The target, a DUF3310 domain-containing protein from Corynebacterium pygosceleis: MPDLVNHPPHYSSHPFLPGECIDYTAHMGFVRGNAFKYLWRAGSKDNTVQDLEKALWYIQWLSRGGCADPTDGFPDDETPAHKIKVFGTIPELTSGACVELLDPEWELSLDAAFSFAAEALALARKETNA

The starting design, an 86-residue minibinder: MSDDEEIELIREVFQKVFEFFEKAKEVLRAKDKDPEEAEELYEELEEFAEDLIDEIEELKEYDEEEKYFLEEIEDNIRKVKRRLAR

The site centred on the target's helical stretch from E107 to K126, which was acidic at one end, basic at the other and largely hydrophobic between. The binder covered it with helices 1 and 3, while an acidic binder loop met target R125 and K126.

Every gain, loss and neutral effect described here, like every structure, was computed rather than measured. Each design was built from and compared with the best so far, called the reference. Residues belong to the binder unless marked as the target's.

## Design 1: positions 11 and 14

Mutating R to S at position 11 and F to K at position 14 greatly decreased predicted affinity. R11 had bonded to target G88 and E127, and F14 had rested against target E119 and L123. The variant could not be placed reliably, but serine was probably too short and lysine too polar to substitute.

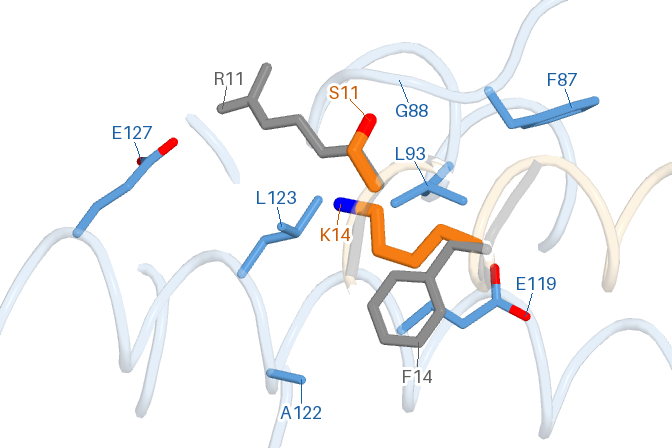
R to S at position 11 and F to K at position 14, overlaid on the reference pose near target G88, E119 and L123, with old side chains gray, new ones orange and target residues blue. In every panel, a dashed line is a polar contact in that particular model; the text goes by what most predictions agree on, which may be fewer bonds.

## Design 2: positions 63 and 76

D to E at position 63 with N to Y at position 76 gave a large predicted loss. D63 had paired with target K126, while N76 had hydrogen-bonded to target D111 and S115. No dependable pose emerged; a bulky ring may not have fitted this close polar contact.

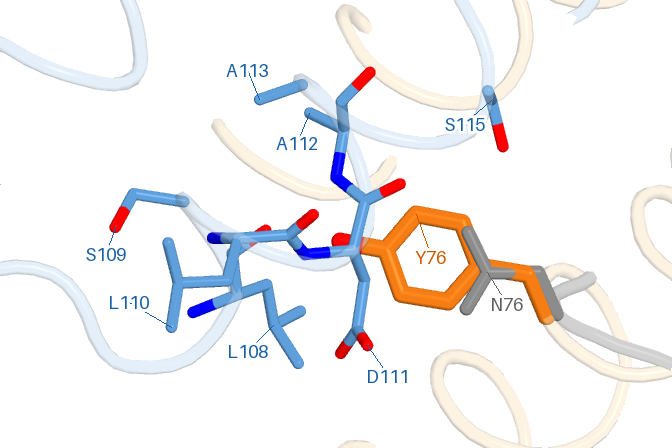
N to Y at position 76, overlaid on the reference pose near target D111 and S115.

## Design 3: positions 15, 18 and 25

Q to F at position 15, F to I at position 18 and K to R at position 25 were together predicted to destabilize the complex. Q15 and F18 had both engaged target F87, and K25 had paired with target E100. The new arrangement was uncertain, although a phenylalanine side chain could not have replaced glutamine's hydrogen bond.

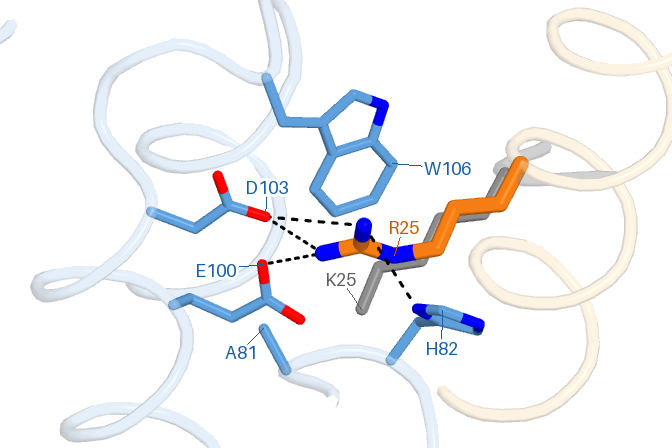
K to R at position 25, with target E100, D103 and W106.

## Design 4: positions 73 and 83

With I to R at position 73 and R to M at position 83, predicted affinity decreased sharply. I73 had lain against target A118 and E119, and R83 had formed a salt bridge with target E107. Crowding at the centre and removal of a charge were both plausible causes, with no trustworthy model to separate them.

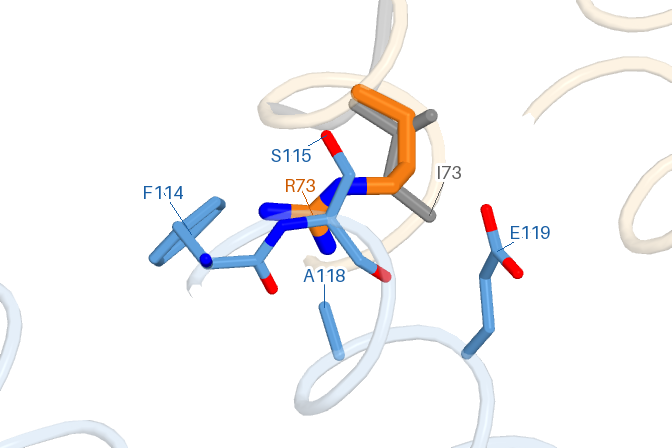
I to R at position 73, overlaid on the reference pose near target A118 and E119.

## Design 5: position 65

E to K at position 65 produced a predicted loss. E65 had made no steady contact with the target and the variant's placement was unresolved, so contacts did not explain the result. Reversing a charge near the site's basic end may have been unfavorable.

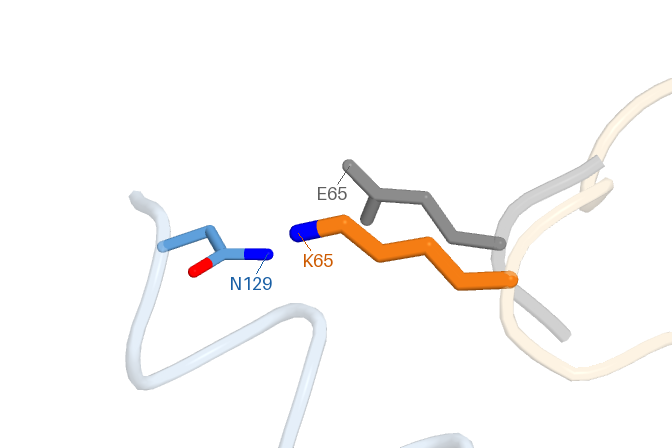
E to K at position 65, with target N129.

## Design 6: position 6

E to L at position 6 left predicted affinity about the same, and the starting design remained the reference. A salt bridge to target K126 became a glancing contact, suggesting that it was dispensable, perhaps because D63 also paired with that lysine. Helix 1 gained packing against target L123 but lost contacts with target F87.

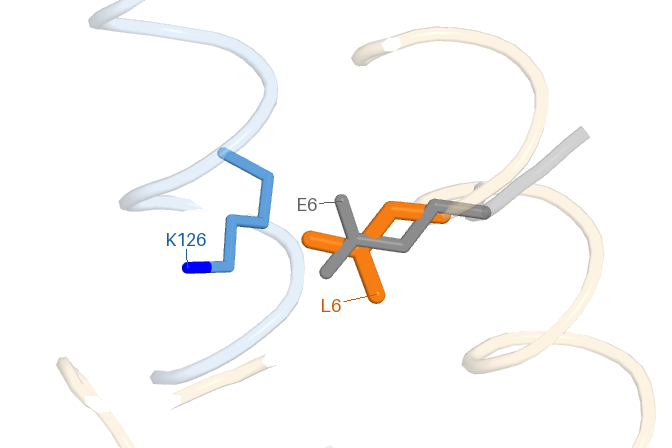
E to L at position 6, with target K126.

## Design 7: positions 28, 68 and 69

L to R at position 28, Y to L at position 68 and F to Y at position 69 increased predicted affinity, and all entered the reference. R28 kept the contact with target W106 and exchanged packing against target L108 for a salt bridge to target D103. The ring at 69 left target R125 and spread over target L56, F114, A118 and L121. Position 68 made no lasting contact in either form. Charge pairing and broader hydrophobic coverage could both have contributed.

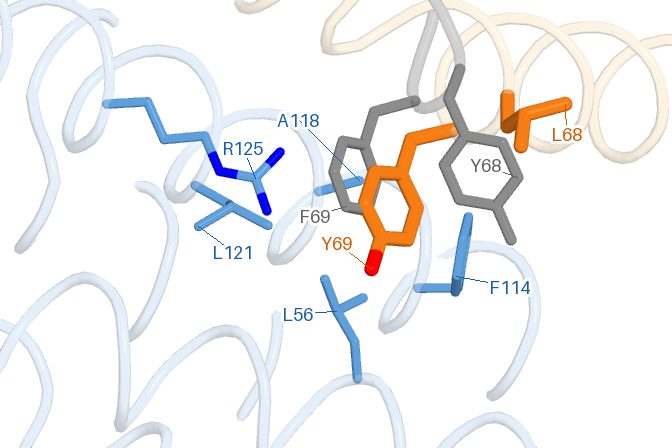
Y to L at position 68 and F to Y at position 69, with target L56, F114 and L121.

## Design 8: positions 24, 25 and 83

A to V at position 24, K to Q at position 25 and R to A at position 83 were predicted to destabilize the complex severely. A24 had grazed target W106, K25 had paired with target E100, and R83 had leaned on target L108. The pose became unreliable, possibly because two positive charges had been removed opposite an acidic surface.

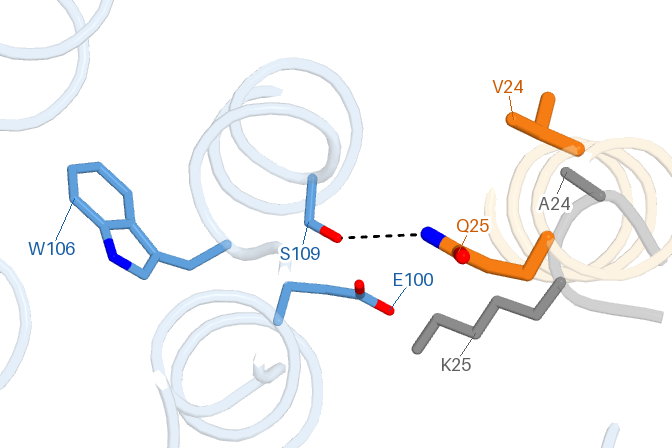
A to V at position 24 and K to Q at position 25, with target E100 and W106.

## Design 9: positions 14, 63 and 83

Combining F to K at position 14, D to Y at position 63 and R to Y at position 83 brought a large predicted loss and no credible pose. F14 had contacted target L93, E119 and L123, while D63 and R83 had met target K126 and L108, respectively. As in design 1, lysine beside hydrophobic residues was a likely liability, though neither design isolated it.

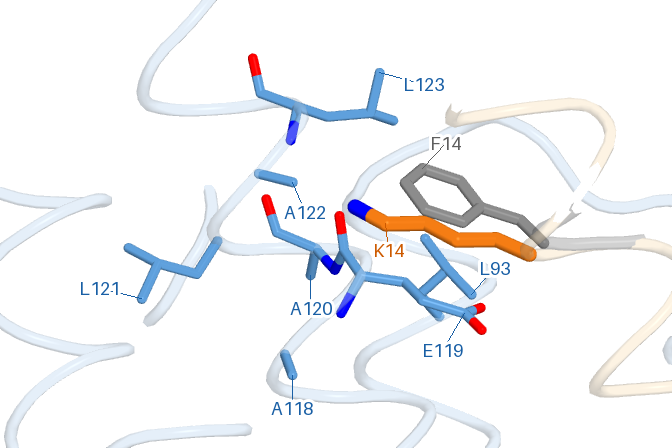
F to K at position 14, overlaid on the reference pose near target L93, E119 and L123.

## Design 10: positions 6, 66 and 69

After E to L at position 6, E to D at position 66 and Y to E at position 69, predicted affinity decreased steeply. E6 and E66 had paired with target K126 and R125, and Y69 had covered the hydrophobic patch around target F114. Although the new contacts were undetermined, a carboxylate on that patch seemed the likeliest cause.

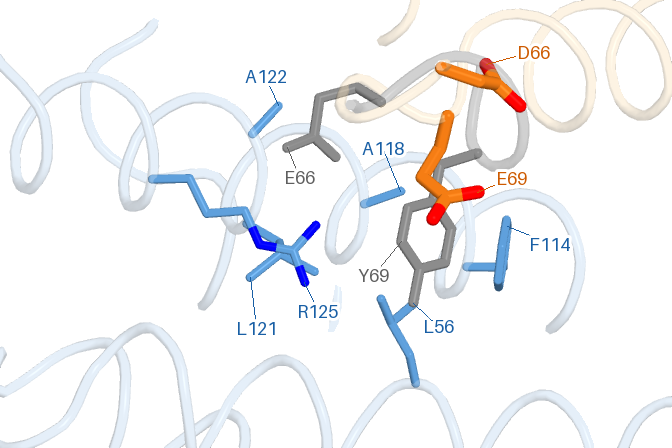
E to D at position 66 and Y to E at position 69, with target F114, L121 and R125.

## Design 11: position 11

R to D at position 11 caused a large predicted loss by itself. Arginine had hydrogen-bonded to the backbone of target G88, a donor role that aspartate could not fill. The variant had no well-defined placement, and repulsion from nearby target glutamates may have added to the cost.

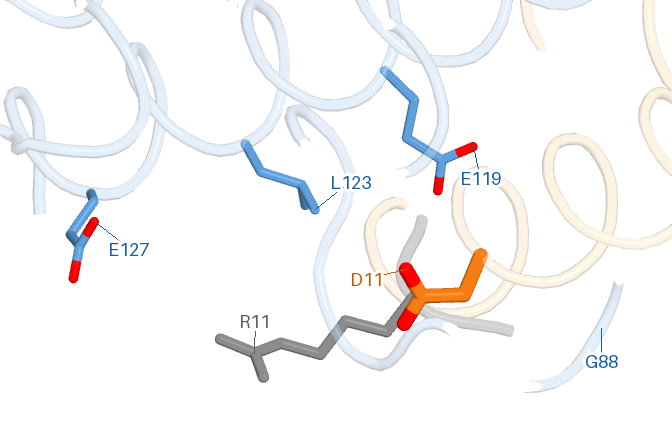
R to D at position 11, with target G88, E119 and E127.

## Design 12: position 72

E to I at position 72 was predicted to stabilize the complex and was carried forward. Glutamate had hydrogen-bonded to target Q60 and touched target F114; isoleucine packed against both, probably suiting the aromatic ring better. The binder also shifted, bringing I7 and R11 onto target L123 while losing some contacts further along helix 1, so the benefit may not have been purely local.

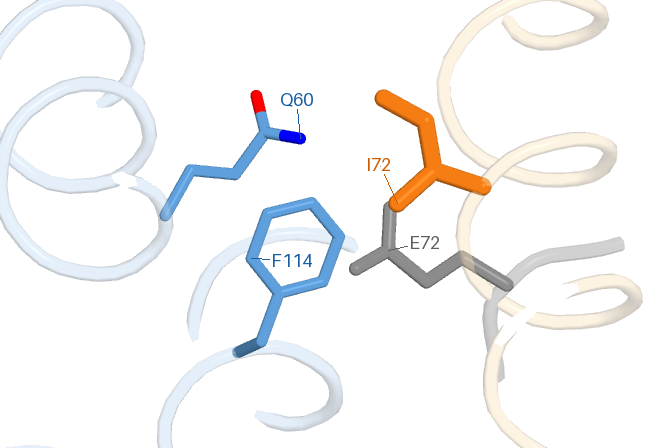
E to I at position 72, with target Q60 and F114.

## Design 13: positions 18 and 69

F to Y at position 18 with Y to W at position 69 was predicted to be neutral and was not retained. Y18 kept the packing against target F116 and added hydrogen bonds to target S115 and E119, while W69 additionally reached target W57. Loss of the salt bridge between K25 and target E100 may have offset these additions.

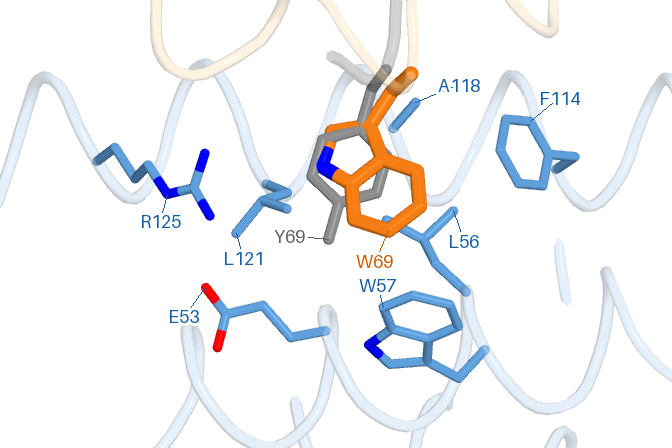
Y to W at position 69, with target L56, W57, F114 and L121.

## Design 14: positions 7, 10 and 65

I to W at position 7, I to Q at position 10 and E to L at position 65 greatly decreased predicted affinity. Both isoleucines had packed against target L123 and K126, and E65 had hydrogen-bonded to target R125 and N129. In the shifted pose, W7 and L65 were disengaged and Q10 only brushed target K126, suggesting that this end of the interface had loosened.

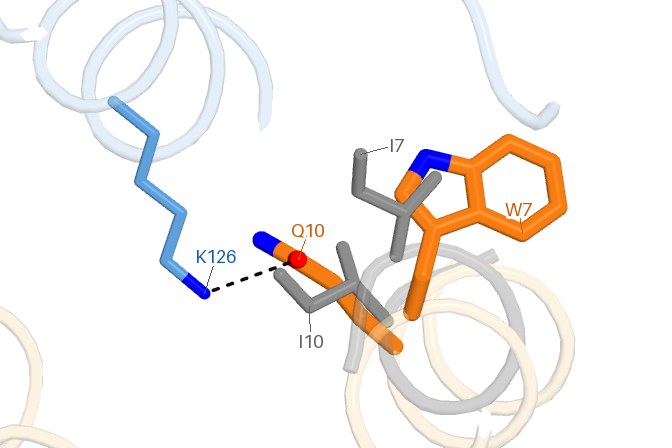
I to W at position 7 and I to Q at position 10 near target K126, with the old binder overlaid on the new pose.

## Design 15: positions 6, 63 and 76

E to D at position 6, D to A at position 63 and N to D at position 76 were predicted to destabilize the complex strongly. Both salt-bridge partners of target K126 had been altered, and the amide that bonded to target D111 had become an acid. Weaker pairing and repulsion were reasonable explanations, but the geometry was too uncertain to confirm either.

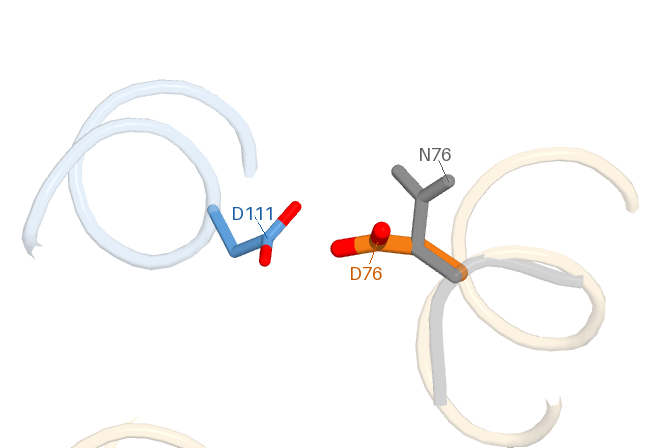
N to D at position 76, overlaid on the reference pose beside target D111.

## Design 16: positions 22 and 73

E to Q at position 22 and I to V at position 73 made no appreciable difference to predicted affinity, so the reference stood. Glutamine removed a negative charge close to target E100, and valine preserved the packing against target F114. A smaller aliphatic residue thus appeared tolerable at 73, unless the two effects had cancelled.

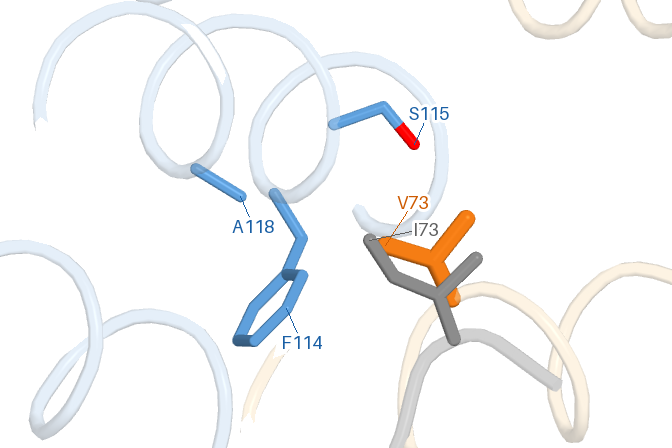
I to V at position 73, with target F114, S115 and A118.

## Design 17: positions 18 and 66

F to H at position 18 with E to D at position 66 yielded a predicted gain and became the reference. Histidine stayed against target F116, traded target A112 for target S115, and hydrogen-bonded to target E119. D66 preserved the contacts with target A122 and R125, while K79 and R83 gained salt bridges to target D111 and E107. Tyrosine at 18 had also bonded to target E119 without a net benefit, so that bond alone could not be credited.

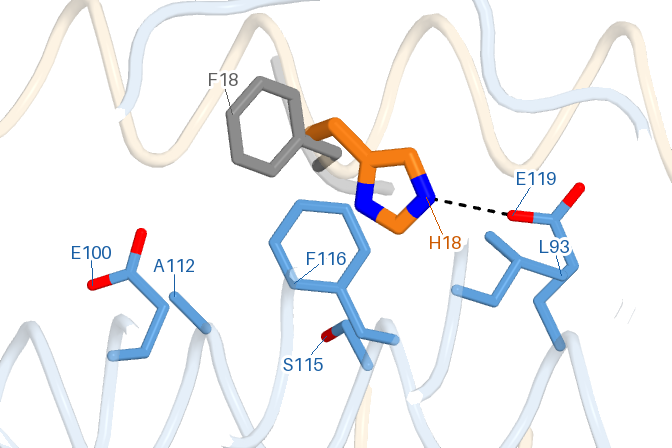
F to H at position 18, with target S115, F116 and E119.

## Design 18: positions 17, 22 and 65

V to E at position 17, E to N at position 22 and E to D at position 65 led to a large predicted loss. V17 had lightly touched target S115, E22 had met target I84, and E65 had engaged target R125. No reliable complex was obtained. An acid near target E119 or a shorter side chain at 65 might have been responsible.

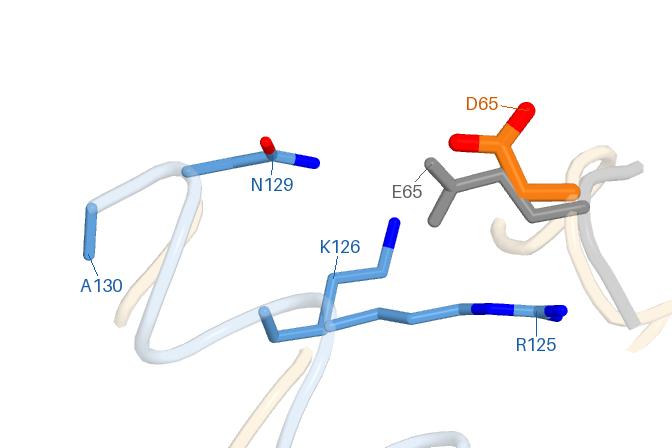
E to D at position 65, with target R125, K126 and N129.

## Design 19: positions 7, 24 and 63

I to L at position 7, A to L at position 24 and D to E at position 63 left predicted affinity essentially unchanged and were not adopted. L7 and E63 maintained the contacts with target K126, whereas position 24 gave up target L108 and only skimmed target D111. The tolerance of E63 here pointed to Y76 as the likelier problem in design 2.

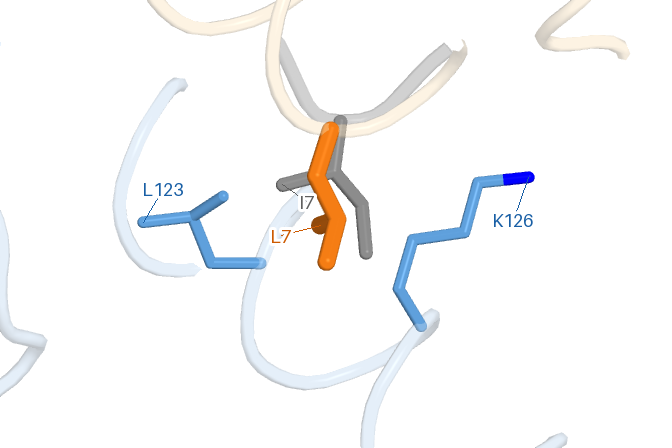
I to L at position 7, with target L123 and K126.

## The resulting binder

Design 17 was the best overall, with predicted affinity far above that of the start. It carried H18, R28, D66, L68, Y69 and I72.

Its sequence: MSDDEEIELIREVFQKVHEFFEKAKEVRRAKDKDPEEAEELYEELEEFAEDLIDEIEELKEYDEEDKLYLEIIEDNIRKVKRRLAR

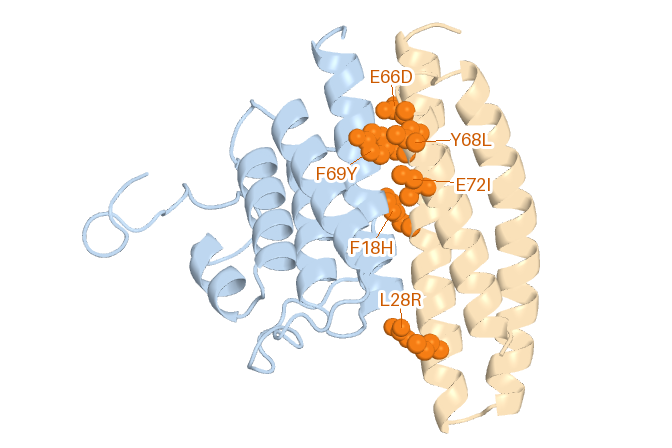
The final complex, with the target pale blue, the binder pale orange and side chains that differ from the start as orange spheres.

Across the middle of the site, the predictions favored hydrophobic packing: an aromatic residue at 69 and aliphatic residues at 72 and 73 around target F114, phenylalanine at 14, and aliphatic residues at 7 and 10 toward target K126. They also favored hydrogen-bond donors, most clearly arginine at 11 for the backbone of target G88, alongside histidine at 18 for target E119 and a small neutral amide at 76 beside target D111.

At the ends, the predictions favored complementary charge, with K25, R28, K79 and R83 facing the target's acidic residues and D63, E65 and D66 facing target R125 and K126. They argued directly against charge reversal at 11 or 65. On the weaker evidence of combined mutations, they also disfavored charged residues at 14, 17, 69 or 73, and a bulky or acidic residue at 76.